# Mutating a minibinder against a RecJ OB domain-containing protein

The target is a RecJ OB domain-containing protein from unclassified Alphaproteobacteria, and its sequence here may represent a single domain. The binding site spans an extended segment near the N-terminus, an adjacent helix, and the loop and strands beyond.

Target sequence: MADLELDVAVSAAGATLAFCEEIERAGPYGAGNAEPLLVVPDARVVFADPVGGNHVRLRLEGGDGERLDAIAFRSADMPLGQALLAARGKRIHAAGRLRADEWQGQKRVQLQLEDAASADV

Starting 80-residue binder: REGSARNFLLVMGSRFDSDFTVRRRGRTYSKREVEAAPPDEFLDVVELISERNGERETWTFTFDEDGLVDDARFERRPAR

Predicted starting complex, target first:
């Protein structure tokens, strides 16, 4: 596993709005400056629900006990979304990009999930 | 787990067109020196430094004992 290439492995505690803001300051992203893909390893899926007709919203709990909200856009009818819905209560390695989300006037961080793999081994 | 921070630095550094350096506890490492370092060399506070478009870019990462990033700062300055 030492040969496995990881983009950015972070703890759930480290996947913060502050980190998201630092990532934004390192932009703009494009050719020659790709946005980091974050991996939160060994996270338990606290819940996963379809929202907005085709998205999957979920909450992850890291090995450190910290919680991280995530969303997989337009995936509810796709293999990724189906796998996430089936992973309730299980552990995954979650890969995505951090985004600030505003809800009821409050900014909070959300992981925009692009990939997930089972961590139950 | 072991080597996660070292691998992280190599992955982040490889995203630049130019070479990068790493600084930790006052010591500067080239990419090759990072590759050759012990897996646990880069715990606690580490700086990743590169240049892009005439600007000096510095990430300051804090790695926990499992090698996962739990804090990060970014700074961009003219590389004059």
């Amino acid at each position: 596993m030492a040969d496995l290439e990881l983009d950015v492995a972070v703890s759930a505690a480290g996947a913060t709005l502050a980190f998201c803001e630092e990532i934004e300051r390192a932009g703009p992203y494009g050719a020659g400056n790709a946005e980091p893909l974050l991996v939160v390893p060994d996270a338990r899926v606290v819940f996963a629900d379809p929202v907005g007709g085709n998205h999957v919203r979920l909450r992850l709990e890291g090995g450190d006990g910290e919680r991280l909200d995530a969303i997989a856009f337009r995936s509810a009818d796709m293999p990724l979304g189906q796998a996430l819905l089936a992973a309730r209560g299980k552990r995954i390695h979650a890969a995505g990009r951090l985004r600030a989300d505003e809800w009821q006037g409050q900014k909070r961080v959300q992981l925009q999930l692009e990939d997930a793999a089972s961590a139950d081994v | 787990r072991e080597g996660s921070a070292r691998n992280f630095l190599l992955v982040m550094g490889s995203r630049f067109d130019s070479d990068f350096t790493v600084r930790r506890r006052g010591r500067t490492y080239s990419k090759r020196e990072v590759e050759a370092a012990p897996p646990d060399e880069f715990l606690d506070v580490v700086e990743l430094i590169s240049e892009r478009n005439g600007e000096r870019e510095t990430w300051t990462f804090t790695f926990d004992e499992d090698g996962l990033v739990d804090d990060a700062r970014f700074e961009r300055r003219p590389a004059r």

All structures and binding outcomes here are computational predictions, untested by experiment. Each round mutates the incumbent, the best binder so far. Residues belong to the binder unless identified as the target's.

## Round 1: D70V

D70V leaves computed binding about the same, so the starting design remains the incumbent. In strand 5, D70 only grazes target S11 and G14, and valine is similarly peripheral.

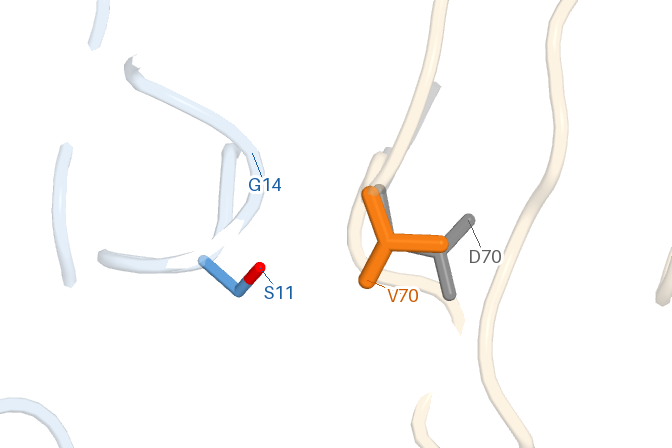
D70V beside target S11 and G14, with the old side chain gray, the new one orange and target residues blue. These views use one predicted model apiece and draw its polar contacts as dashes; the text goes by what most predictions agree on, which may be fewer bonds.

## Round 2: D70L

Computed binding goes down with D70L. The variant cannot be placed reliably on the target, so contacts do not explain why leucine fares worse than valine.

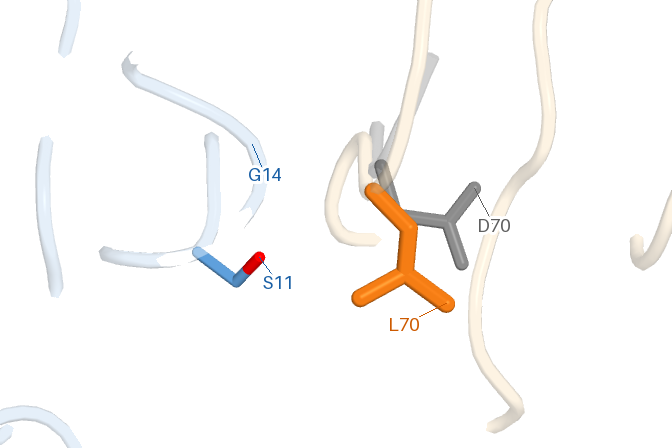
D70L with target S11 and G14.

## Round 3: R73M

R73M makes little difference to computed binding and is not kept. Either side chain at this strand 5 position merely brushes target E22, suggesting that the positive charge contributes little.

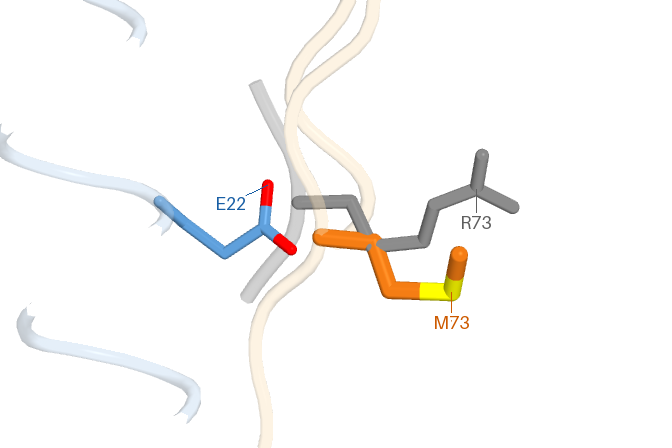
R73M beside target E22.

## Round 4: L68E

L68E lowers computed binding. In strand 5, L68 rests against target A9, V10, S11 and P41, whereas the glutamate variant has no dependable pose. A carboxylate is probably costly to bury on this largely nonpolar patch.

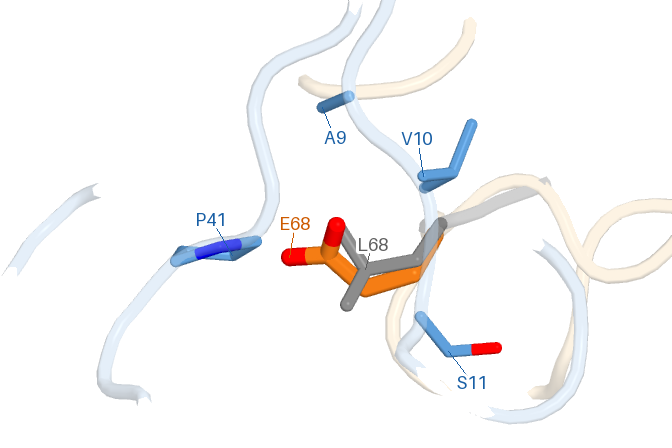
L68E overlaid on the earlier pose, with target A9, V10, S11 and P41.

## Round 5: G3F

With G3F, computed binding goes up sharply, and the variant becomes the incumbent. The loop glycine has no persistent target contact, but phenylalanine reaches target A9, V39, P41 and H93. Its ring likely helps by covering a mostly hydrophobic surface that glycine leaves open.

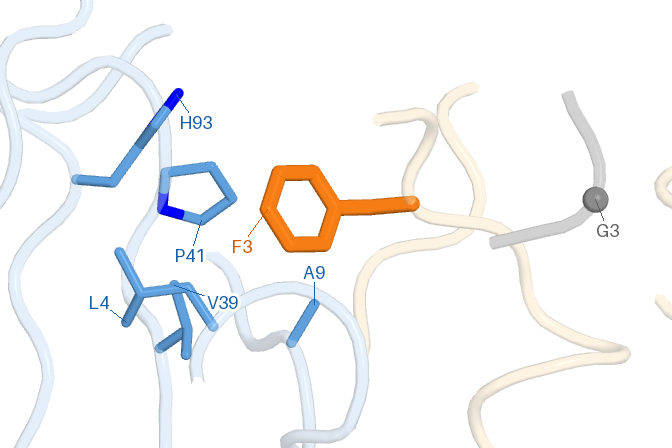
G3F with target L4, A9, V39, P41 and H93, the old binder overlaid on the new pose.

## Round 6: R15W

Computed binding falls steeply with R15W. In helix 1, R15 hydrogen-bonds to the backbone of target A34 and lies against target P36. Tryptophan contacts target Y29 and P36 but lacks that bond, and R52 stops packing against target N33. Aromatic contact apparently cannot cover these losses.

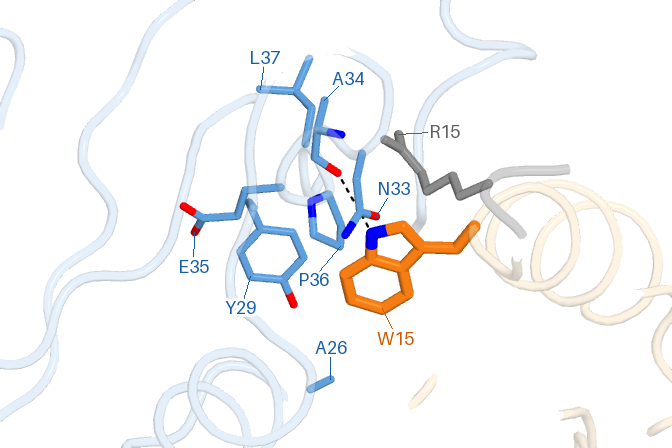
R15W amid target Y29, N33, A34 and P36.

## Round 7: R15Q+R73N

R15Q+R73N sends computed binding down. The shorter glutamine loses the bond to target A34, and R52 again loses its packing with target N33. N73, like R73, only skims target E22. Position 15 is the likelier cause, although neither mutation is tested alone.

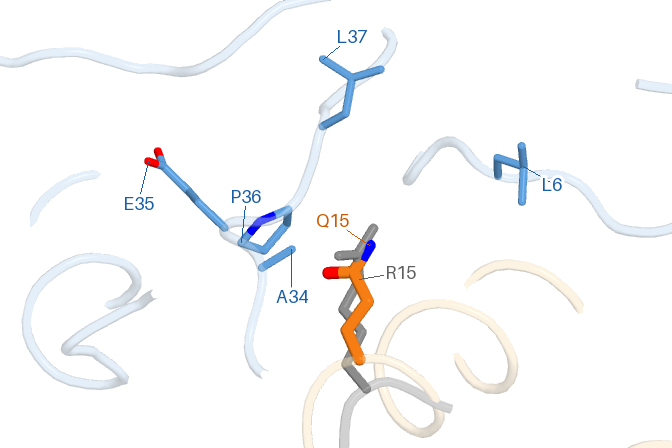
R15Q near target L6, A34 and P36.

## Round 8: V69A

V69A raises computed binding and is carried forward. The backbone of this strand 5 residue pairs with those of target A9 and S11. Alanine preserves the pairing while giving up packing against target V10 and a further bond to target S11. Lost contacts do not explain a gain, but a smaller side chain may let the backbones fit more comfortably.

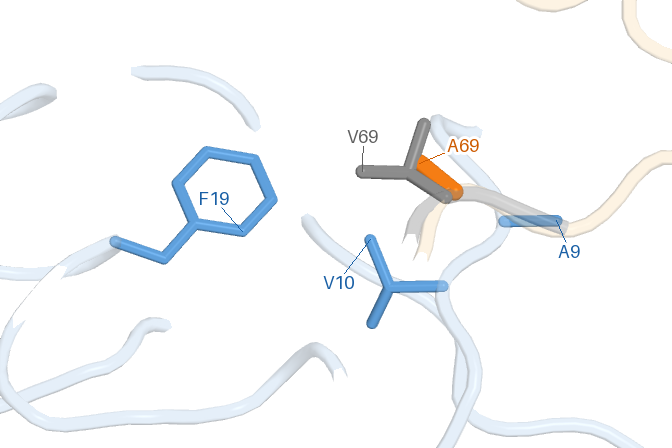
V69A with target A9, V10 and F19.

## Round 9: F3Y+F74L

A large drop in computed binding follows F3Y+F74L. Tyrosine adds a hydroxyl to the ring and loses contact with target H93. In strand 5, L74 still lies along the target helix but loses the backbone hydrogen bond to target E22. R76 also releases target A26 and G27, although R52 gains a bond to the latter. Either mutation could be responsible.

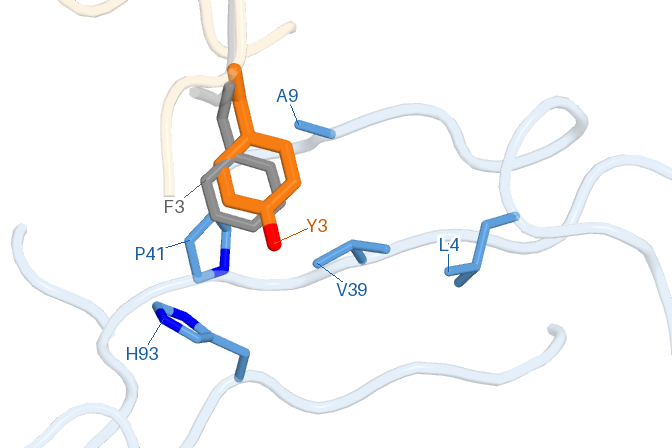
F3Y among target A9, V39, P41 and H93.

## Round 10: A69Q

A69Q drives computed binding far down. Glutamine reaches target V10 and G14, but backbone pairing with target A9 disappears and the binder shifts, separating F3 from target H93. Despite new contacts elsewhere, the longer side chain seems incompatible with the incumbent's close fit.

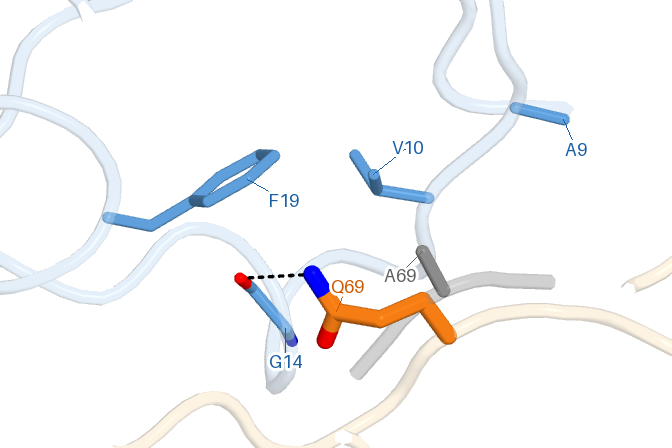
A69Q with target A9, V10, G14 and F19.

## Round 11: E65S+A69V

Computed binding goes down with E65S+A69V. Loop position 65 has no lasting target contact in either form. Valine regains target V10 but here loses backbone pairing with target A9. The result agrees with the preference for alanine in round 8.

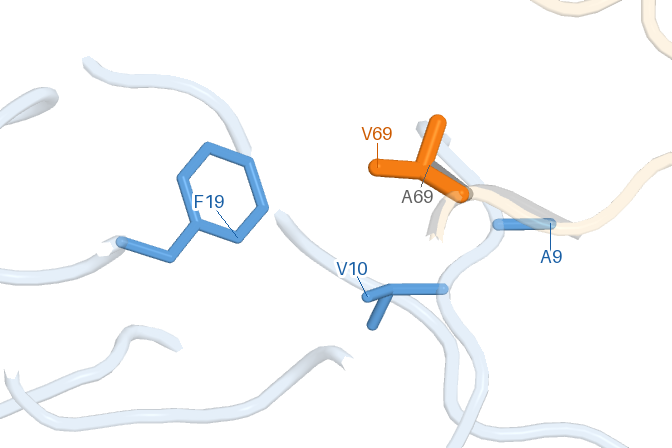
A69V beside target A9, V10 and F19.

## Round 12: R52K+L68E

R52K+L68E cuts computed binding severely. In the incumbent, R52 in strand 3 touches target N33, and L68 covers the patch around target P41. The variant has no reliable pose. L68E is already unfavorable alone, so the effect of lysine remains unknown.

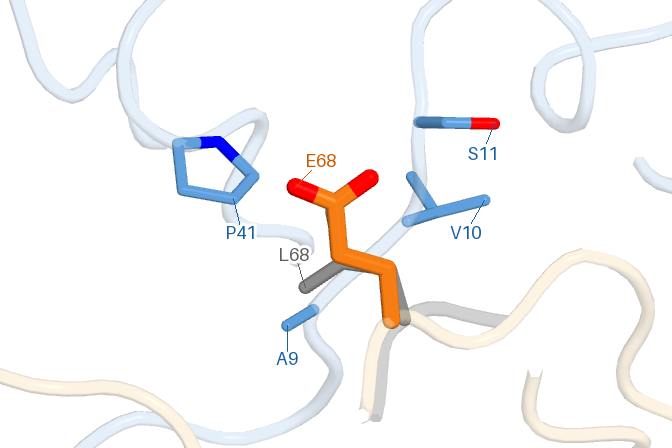
L68E with target A9, V10, S11 and P41.

## Round 13: R15L+A72L

Computed binding plunges with R15L+A72L. L15 meets target A26, Y29 and P36, but its side chain cannot reproduce arginine's hydrogen bonds to target N33 and A34. In strand 5, L72 keeps alanine's contact with target F19 and adds target G14. The binder shifts, taking F3 off target P41 and H93. Earlier rounds point toward the loss of R15 as the cause, without proving it.

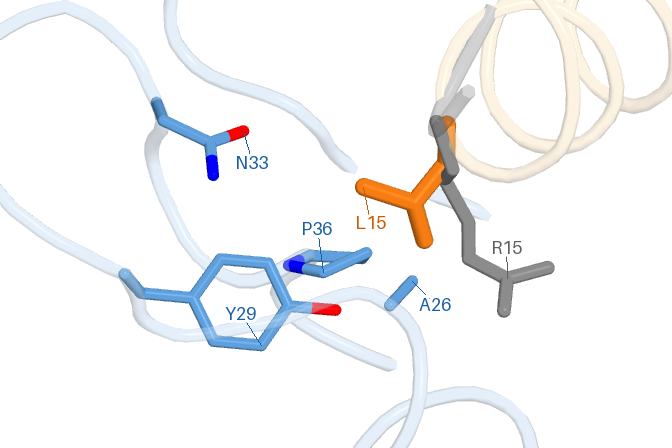
R15L with target A26, Y29, N33 and P36, the old binder overlaid on the new pose.

## Round 14: F3E

F3E brings computed binding down sharply. Glutamate holds none of the ring's contacts with target A9, V39, P41 and H93. Like glycine, it leaves the patch uncovered, supporting the inference that hydrophobic burial matters here.

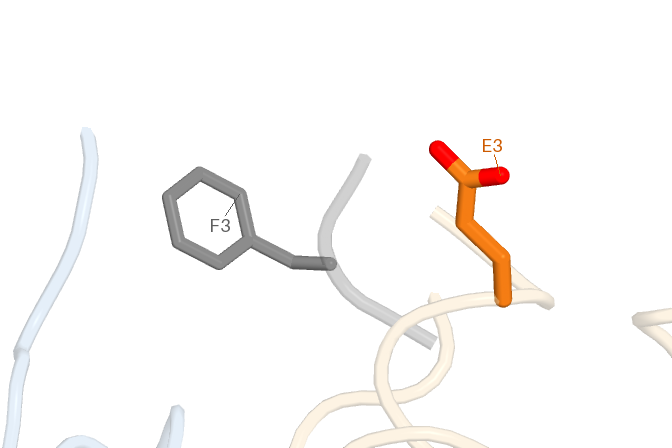
F3E, with the old binder overlaid on the new pose.

## Round 15: V11S

Computed binding goes up with V11S, giving a new incumbent. In helix 1, valine presses against target L6 and V8, while serine only brushes target D7 and V8. R15 loses its bond to target N33 and now bonds to target A34 through its own backbone. The contacts offer no clear explanation, though a small polar residue may suit this position beside the target's aspartate.

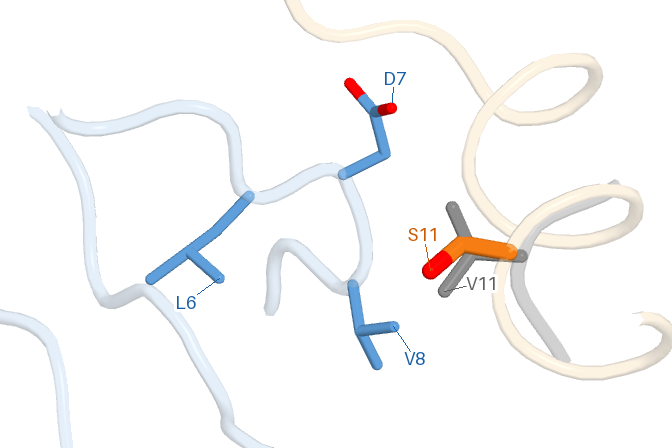
V11S beside target L6, D7 and V8.

## Round 16: D70S

Computed binding holds roughly steady with D70S, and the incumbent stays. Serine, like aspartate, lightly touches target S11, A13 and G14, so the charge again appears dispensable.

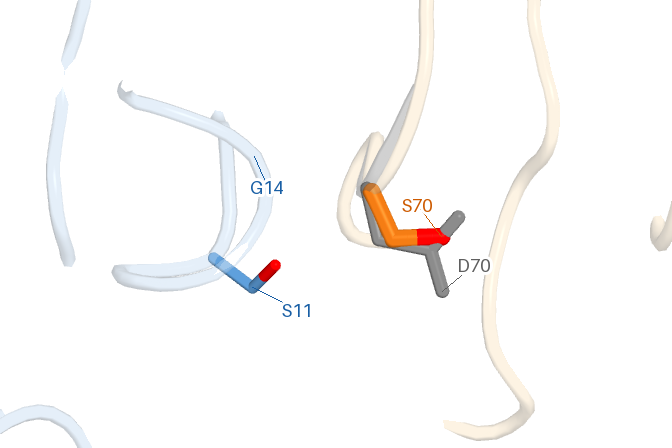
D70S near target S11 and G14.

## Round 17: D71G+A72L

D71G+A72L lifts computed binding, and both mutations are kept. Where alanine reaches only target F19, L72 spans target F19, E22 and I23, taking over the latter two from W59 in strand 4. G71 grazes target F19, which D71 does not, and A69 now packs against that ring too. Fuller coverage of the helix is a plausible reason, but the two contributions cannot be separated.

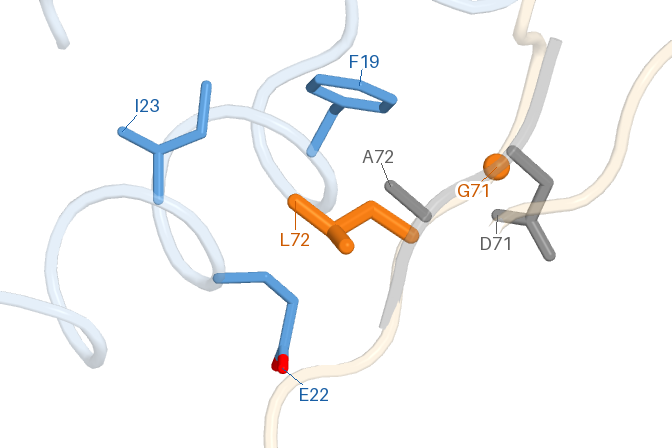
D71G+A72L with target F19, E22 and I23.

## Round 18: R52H+F74Y

R52H+F74Y leaves computed binding essentially level and is not adopted. Histidine gives up arginine's hydrogen bond and packing with target N33, while Y74 retains phenylalanine's contacts with target E22, R25 and A26. R76 loses its bonds to the target backbone. The contacts do not reveal why these losses cost so little.

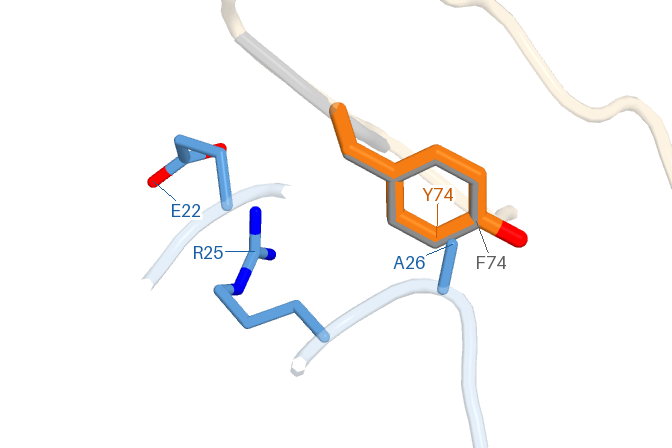
F74Y against target E22, R25 and A26.

## Round 19: R76Y

With R76Y, computed binding goes down. From strand 5, R76 hydrogen-bonds to the backbone of target R25, A26 and G27, where the end of a helix offers carbonyls suited to a positive donor. Tyrosine makes no sustained contact, and R52 loses its packing with target N33. These losses may matter, but similar ones are tolerated in round 18, so the explanation is incomplete.

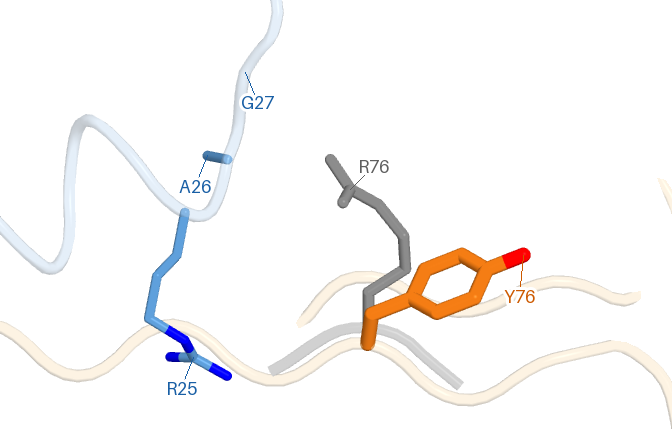
R76Y near target R25, A26 and G27.

## The design with G3F+V11S+V69A+D71G+A72L

The incumbent from round 17 is the best design overall. Its computed binding is far above that of the starting binder, and its interface is predicted with confidence.

Final sequence: REFSARNFLLSMGSRFDSDFTVRRRGRTYSKREVEAAPPDEFLDVVELISERNGERETWTFTFDEDGLADGLRFERRPAR

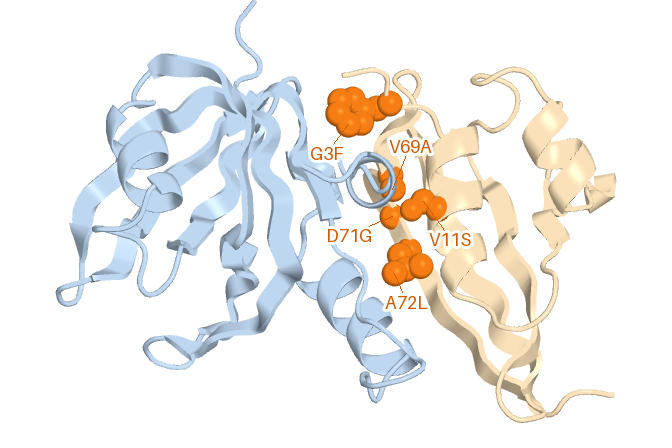
The final complex, with the target pale blue, the binder pale orange and side chains that differ from the start as orange spheres.

## What the target wants from a binder

The predictions favor hydrophobic cover around a backbone pairing. Phenylalanine at position 3 covers target A9, V39, P41 and H93, with leucine at 68 nearby. A small alanine at 69 pairs with target A9 and S11 through its backbone. Leucine at 72, introduced with glycine at 71, covers the target helix, and an aromatic residue at 74 continues along it.

Among polar residues, the predictions favor arginine at 15 for the backbone of target A34, arginine at 76 for the helix end, and serine over valine at 11. Positions 70 and 73 offer no gain among the residues tried.

The changes to avoid, by computed binding, are glutamate at 3 or 68, valine or glutamine at 69, leucine at 70, the F3Y+F74L pair, and the tested replacements of R15 and R76.